The target was a J domain-containing protein from Vibrionaceae, possibly represented here by just one domain. The site lay toward its N-terminus, where a helix and neighbouring strands faced the binder, a 119-residue nanobody.

Target sequence: MRSSSRRRNQYKFHILRKESSYIAIYDNEDVNVILDDLEEQGYLYLDYIRAKNSVLAVDKWQQVQKEEVARLHHKNRELQETIDALEKEIEQLEKNSRSNTSGSRTRGLNDLSPYSIIGVPEGCDDLQLIKKNHKRLSHIYHADKLQGAVSSDEMMKLINGAYELLTKK

Starting nanobody: EVQLVESGGGVVQPGGSLRLSCAASGSGIFLLLTAWYRQAPGKQRELVALILASGKIESADSVKGRFTISRVNAKDTVYLQMNSLRPEDTALYYCYMFLIANGISGPYWGQGTLVTVSS

Predicted starting complex, target first:
């Protein structure tokens, strides 16, 4: 009932917005000229989508965006939780480094075991926890790279190296 | 449903003039591209002139300086003023509109109006 009939009646529509108004332009041989002209008049080109008609194209686009916003909001919440957990783990590692290395000095990260770098207990064999922490750390240092932090490449190498050591066994 | 109503065709002598008109019937119409095409016997349909929503115009080289496309948005109507007509302008002239009506976008073609230039 649903799949083949719906797909046969699907057409490509270009979605644009001006202020709060959306329009869907049926794809055609003149579409680039029409789109360029609309953009000069203040329409913002958003994307294209396939739908049965222009009205459904706008509705479908808005639903896809609503779902993507929800997904991104959930991802942001997960990242914030990861950041909070890693900040606590870093604080604990710094306390352990001072406590355990009262004669050592300045090279803490290079002296850390792979377990300490990933933020798991020494000897941990819980691959899910190791993978979870690697994902958290990777997200943190990718965010620093997006902000132009040069040291994030060095931290990513350290984190990835530790992960390889912990998961090869 | 949107319908295009064409008028203004006929028979005219070389050097004469005709004005074609084409009106879109309906409410809530936004004209994105309006154009006149023509098709002479045994030939492919060709663009004569178009006008975009902004008012930008493009014309075929063969009609530049002789034909003028214009539009009256309040009437959802496009015109083709044809001056200095030649026998080679003899063709079936089609109105074409790409428009939005009640949120639905799509192309519309007129039925054609015959222009004959003959002495």
């Amino acid at each position: 009932m649903r799949s083949s009939s719906r797909r046969r009646n699907q057409y490509k529509f270009h979605i644009l917005r001006k202020e709060s108004s959306y329009i869907a332009i049926y794809d055609n041989e003149d579409v680039n000229v029409i789109l360029d002209d609309l953009e000069e008049q203040g329409y913002l080109y958003l994307d294209y989508i396939r739908a049965k008609n222009s009205v459904l194209a706008v509705d479908k686009w808005q639903q896809v965006q609503k779902e993507e916003v929800a997904r991104l909001h959930h991802k942001n919440r997960e990242l914030q939780e990861t950041i909070d957990a890693l900040e606590k783990e870093i604080e604990q590692l710094e306390k352990n480094s001072r406590s355990n290395t009262s004669g050592s000095r300045t090279r803490g990260l290079n002296d850390l075991s792979p377990y300490s770098i990933i933020g798991v207990p020494e000897g941990c064999d819980d691959l899910q926890l190791i993978k979870k922490n690697h994902k958290r750390l990777s997200h943190i240092y990718h965010a620093d790279k997006l902000q132009g932090a040069v040291s994030s490449d060095e931290m990513m190498k350290l984190i990835n190296g530790a992960y390889e050591l912990l998961t090869k066994k | 449903e949107v319908q295009l109503v064409e008028s203004g065709g006929g028979v005219v002598q070389p050097g004469g003039s005709l004005r074609l008109s084409c009106a879109a019937s309906g409410s809530g119409i936004f004209l994105l591209l309006t154009a006149w095409y023509r098709q002479a016997p045994g030939k492919q349909r060709e663009l004569v002139a178009l006008i975009l929503a902004s008012g930008k115009i493009e014309s075929a080289d063969s009609v530049k300086g002789r034909f003028t496309i214009s539009r009256v948005n309040a009437k959802d109507t496009v015109y083709l003023q044809m001056n200095s007509l030649r026998p080679e302008d003899t063709a079936l002239y089609y109105c074409y509109m790409f428009l939005i009506a009640n949120g639905i976008s799509g192309p519309y073609w007129g039925q054609g109006t015959l222009v004959t230039v003959s002495s």

Residues are numbered sequentially along each chain, without an antibody numbering scheme. All structures were computed, and designs were judged better or worse from their predicted interfaces, with no affinity ever measured.

At the start, the nanobody's CDR1 lay against target helix residues D30, I34 and L38. CDR2 met V33, D37, E40 and Q41, while CDR3 ran along strand residues I23 to Y26. Each design was built on the baseline, meaning the best design so far, and compared with it. Mutations always refer to the nanobody.

The first design carried A53S in CDR2, where alanine had hydrogen-bonded to target D37 through its backbone alone. It was predicted to bind more tightly and became the baseline. Serine kept the backbone bond and added side-chain hydrogen bonds to target D37 and Q41. A small hydroxyl probably suited this polar stretch of helix, reaching partners that a methyl group could not satisfy.

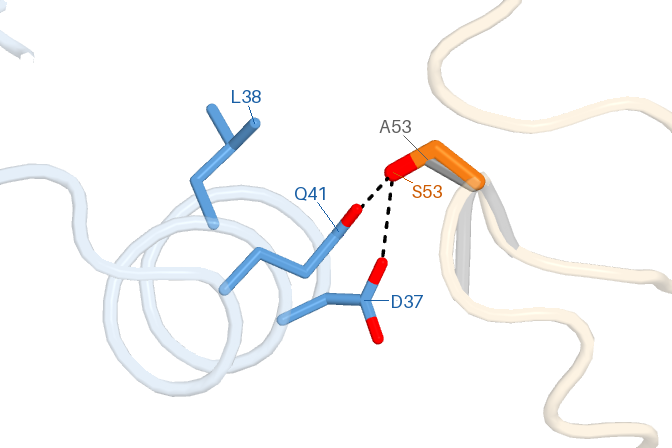
A53S is shown with target D37, L38 and Q41, with the old side chain gray, the new one orange and target residues blue, as in all close-ups. Dashes in these pictures mark polar contacts in a single prediction; the text counts only contacts that most of the models share.

The next design combined S54G in CDR2 with G103W in CDR3. Binder S54 had hydrogen-bonded to target D37 and rested against Q41, while G103 had only grazed target S54 and V55. The pair ranked far worse. G54 retained just the backbone bond to D37. W103 packed on target V55 and made a backbone hydrogen bond to target S54, but binder I104 and S105 each lost a contact. Added flexibility in CDR2 or crowding in CDR3 could have been responsible.

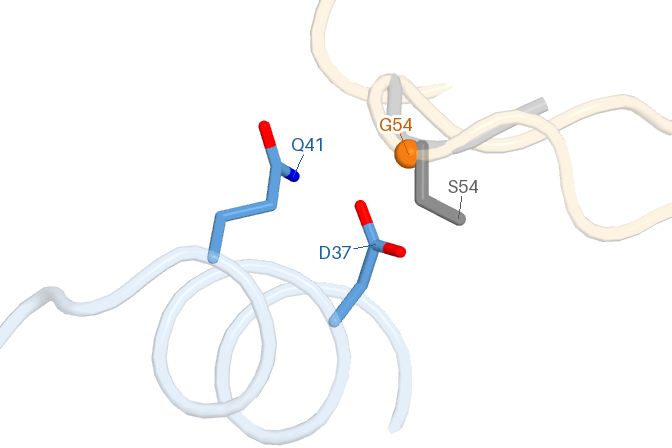
S54G is shown with target D37 and Q41.

L32R and L33Y were introduced together in CDR1, where L32 had packed on target I34 and L38, and L33 on D30 and I34. Predicted binding was far weaker, and the nanobody could not be placed with confidence. A charged arginine would plausibly fit poorly against these aliphatic residues, although its effect could not be separated from the tyrosine's.

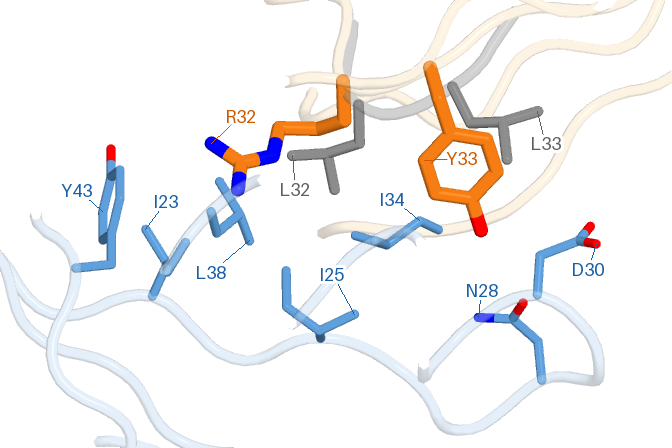
The L32R/L33Y variant is laid onto the baseline pose beside target I23, I25, N28, D30, I34, L38 and Y43.

In CDR2, L52P was paired with S54K. The leucine had lain against target V33 and D37, and the serine had contacted D37 and Q41. This design ranked far worse, and no reliable pose emerged. Proline restricts the backbone and may have distorted the segment that hydrogen-bonded to D37, but this pair alone could not assign the cause.

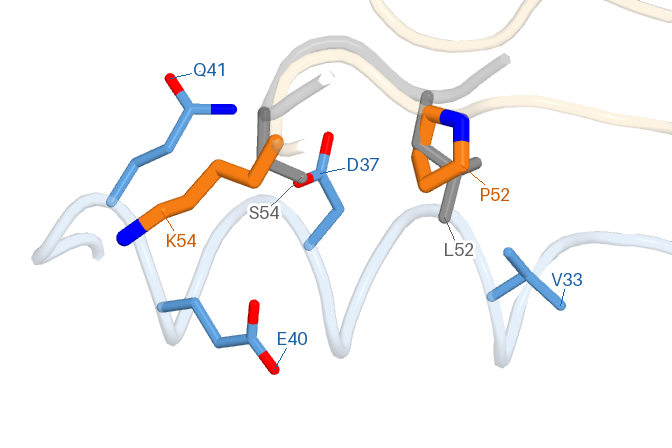
L52P and S54K are shown with target V33, D37, E40 and Q41.

F98H changed a CDR3 phenylalanine that had packed on target I25, Y26, N28 and I34. The design ranked better, so H98 was carried forward with S53. Histidine lay against Y26, D30 and I34 and hydrogen-bonded to D30. Nearby, binder Y96 gained hydrogen bonds to target N28 and D30, and L32 reached I25, although binder F30 left L38 and S105 lost its side-chain bond to target S54. A smaller, polar ring seemed to suit this boundary between hydrophobic and polar surface.

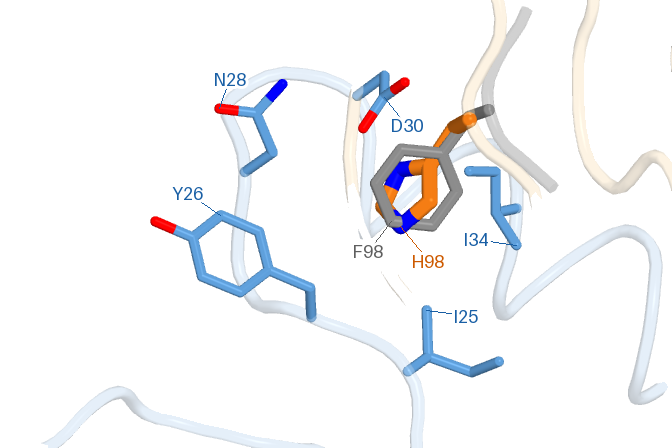
F98H is shown with target I25, Y26, N28, D30 and I34.

S105P and G106A altered adjacent CDR3 residues. S105 had packed on target I25 and hydrogen-bonded to the Y26 backbone and, through its own backbone, to target S54; G106 had scarcely touched Y26. The variant was predicted to bind far more weakly and had no dependable pose. Proline lacks both a hydroxyl and a backbone NH, so it may have broken the pairing with the strand, though the alanine was not tested separately.

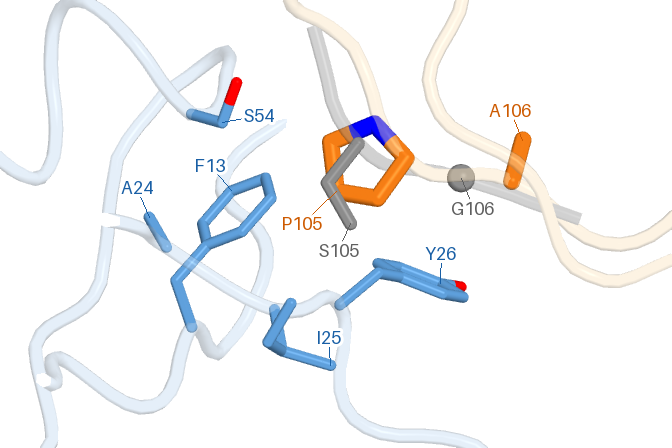
S105P and G106A are shown with target F13, A24, I25, Y26 and S54.

P107Y replaced a CDR3 proline resting on target Y26 and N28. The ranking was essentially unchanged, and proline was retained. Tyrosine contacted the same residues, while binder F30 regained target L38 and H98 stopped packing on D30. The larger ring apparently found nothing more to use.

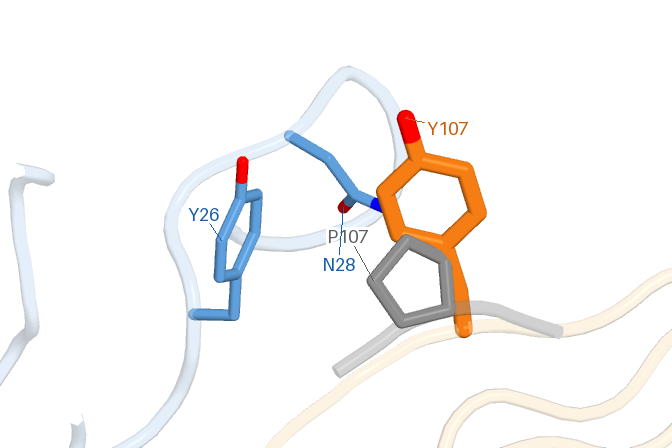
P107Y is shown with target Y26 and N28.

L52I exchanged the CDR2 leucine on target V33 and D37 for its isomer. Weaker binding was predicted. Isoleucine kept D37 but lost V33, which binder L33 now touched, and binder G103 lost a backbone hydrogen bond to target S54. Branching closer to the backbone probably matched the helix less well, suggesting that shape mattered here beyond hydrophobicity.

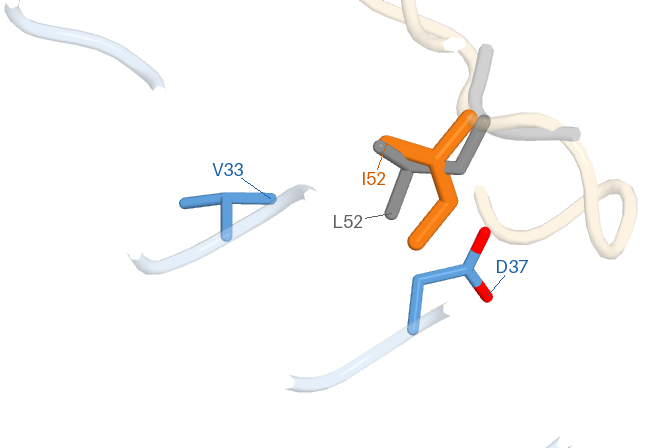
L52I is shown with target V33 and D37.

I100V shortened a CDR3 residue that had been in only marginal contact with target I23 and I25. It ranked about level with the baseline and was not adopted. Valine and binder F30 both packed on I23, while S105 lost its packing on I25. Either aliphatic side chain seemed adequate at this edge.

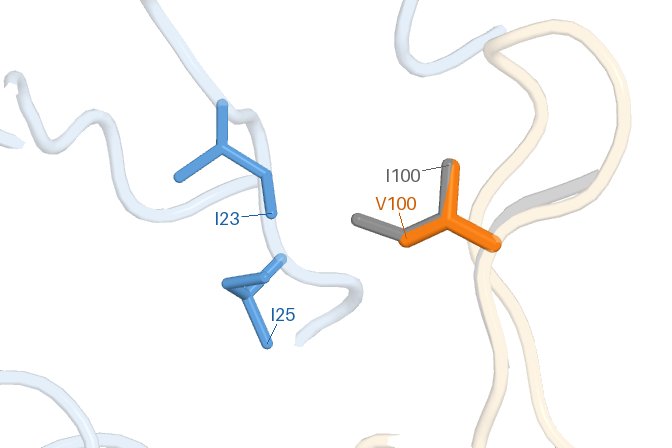
I100V is shown with target I23 and I25.

N102Q lengthened a CDR3 side chain that had just brushed target V55. Predicted binding stayed much the same, and the baseline stood. Glutamine remained equally peripheral, presumably leaving its amide with no partner to gain.

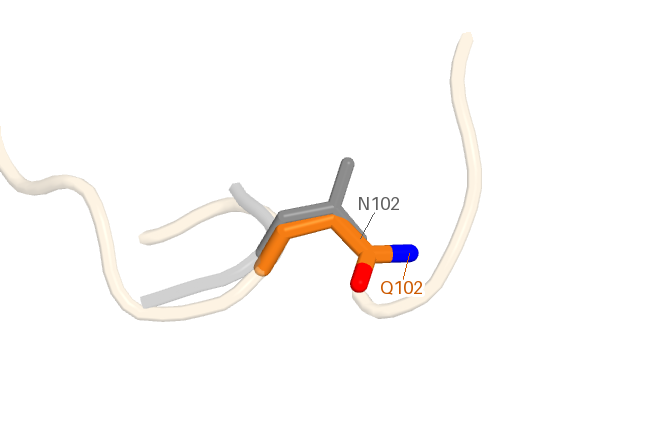
N102Q is shown with no target residue near enough to be drawn.

S54N and K56Y were combined in CDR2, replacing the serine that contacted target D37 and Q41 and a lysine that formed a salt bridge with E40. The design ranked far worse, with its placement on the target left uncertain. Tyrosine could not preserve the salt bridge, but that loss could not be distinguished from a poor fit of either new side chain.

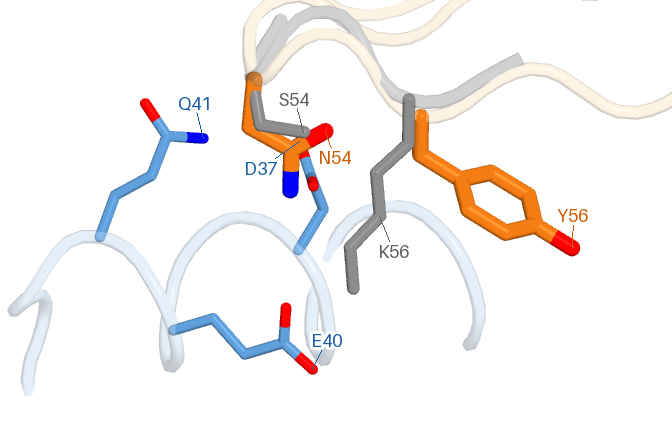
The S54N/K56Y variant is laid onto the baseline pose beside target D37, E40 and Q41.

L32W enlarged the CDR1 leucine that by then packed on target I25, I34 and L38. This nanobody was predicted to bind more weakly. Tryptophan kept those contacts and reached I23, and binder G103 gained a backbone hydrogen bond with target V55. However, binder S53 lost its backbone bond to D37, H98 its packing on D30, and S105 its packing on I25. The bulky ring probably displaced neighbouring loops, costing more than it added.

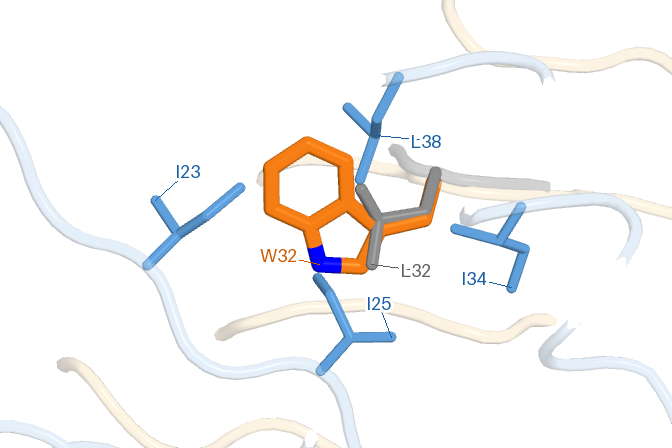
L32W is shown with target I23, I25, I34 and L38.

L52W put tryptophan in place of the CDR2 leucine on target V33 and D37. The result ranked far worse. The nanobody adopted a different pose, with W52 against target S151, E154 and M155 and hydrogen-bonded to E154. The original site likely had no room for the ring, consistent with a close steric fit at position 52.

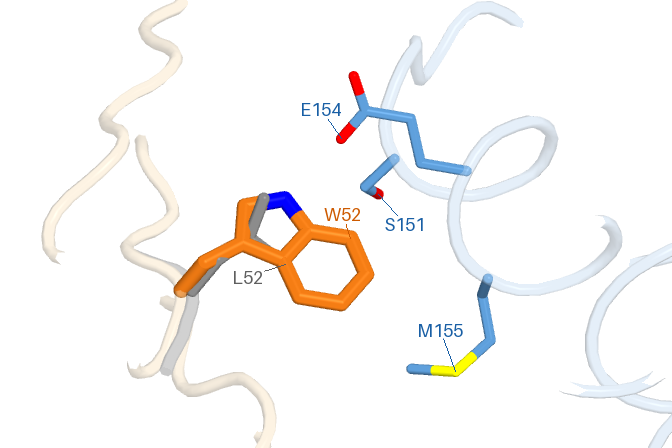
L52W is shown with target S151, E154 and M155, with the old binder laid onto the variant's pose.

I104D and G106W were made together in CDR3, where I104 had packed on target N53 and V55 and G106 had barely reached Y26. Tighter binding was predicted, and both mutations entered the baseline. D104 formed a salt bridge with target R7 and hydrogen-bonded to the backbone and side chain of target S54, while W106 packed on R7, Y11 and Y26. Binder H98 gained a hydrogen bond to N28 but stopped packing on D30; G103 lost its bond to target S54, and P107 left N28. Charge pairing and aromatic packing may both have helped, but neither mutation was tested alone.

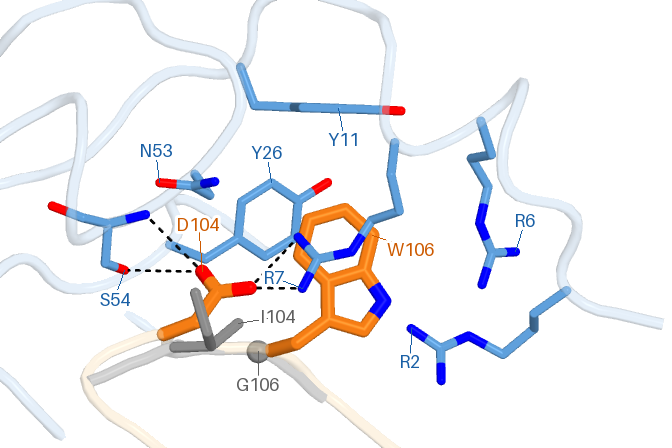
I104D and G106W are shown with target R2, R6, R7, Y11, Y26, N53 and S54.

S54K was then made by itself, replacing the CDR2 serine on target D37 and Q41. The ranking hardly moved, so serine stayed. Lysine kept the backbone bond to D37 and the packing on Q41 and hydrogen-bonded to the E40 backbone, while binder K56 lost its salt bridge. Neither that bridge nor the serine hydroxyl therefore appeared essential. This also pointed to proline as the likelier problem in L52P/S54K, although the baseline had since changed.

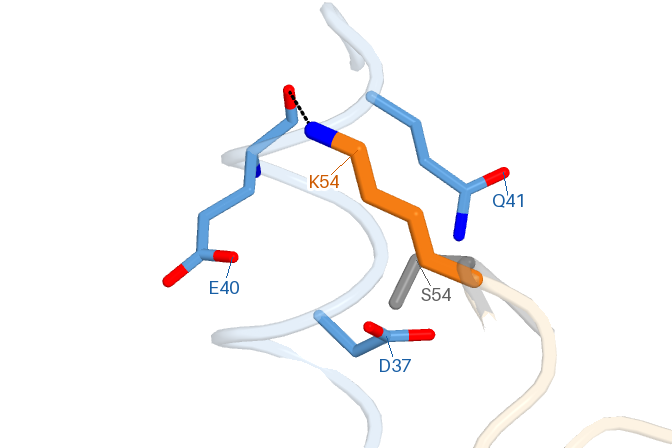
S54K is shown with target D37, E40 and Q41.

L33F changed the CDR1 leucine lying on target D30 and I34. Predicted binding was comparable, and leucine was kept. Phenylalanine preserved both contacts and added V33 without evident benefit. Room for a ring here made arginine the stronger suspect in L32R/L33Y, though tyrosine's hydroxyl could also have interfered.

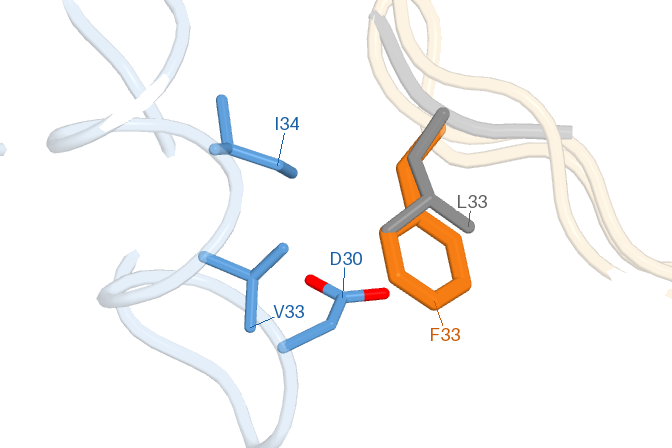
L33F is shown with target D30, V33 and I34.

The best design overall carried A53S, F98H, I104D and G106W. It ranked far better than the starting nanobody, and its interface was predicted with confidence.

Final nanobody: EVQLVESGGGVVQPGGSLRLSCAASGSGIFLLLTAWYRQAPGKQRELVALILSSGKIESADSVKGRFTISRVNAKDTVYLQMNSLRPEDTALYYCYMHLIANGDSWPYWGQGTLVTVSS

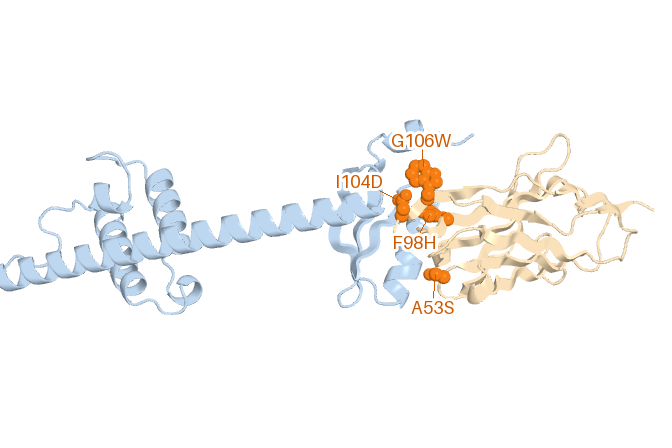
The final complex is shown with the target pale blue, the binder pale orange and side chains that differ from the start as orange spheres.

The predictions favored moderately sized hydrophobic residues against the target's aliphatic surface, with leucine at binder position 32 on I25, I34 and L38, and leucine at 52 on V33 and D37. Polar parts of the site favored hydrogen-bonding partners: serine at binder 53 for target D37 and Q41, and histidine at 98, alongside Y96, for target N28 and D30. In CDR3, binder S105 held the strand at Y26, and aspartate at 104 with tryptophan at 106 was favored as a pair around target R7, Y11, Y26 and S54.

Binder positions 33, 54, 100, 102 and 107 tolerated the single substitutions tried, without gain. The predictions argued against tryptophan at 32 or 52 and isoleucine at 52. Less certainly, since these appeared only in pairs, they also disfavored a charge at 32, proline at 52 or 105, and the combinations S54G/G103W and S54N/K56Y.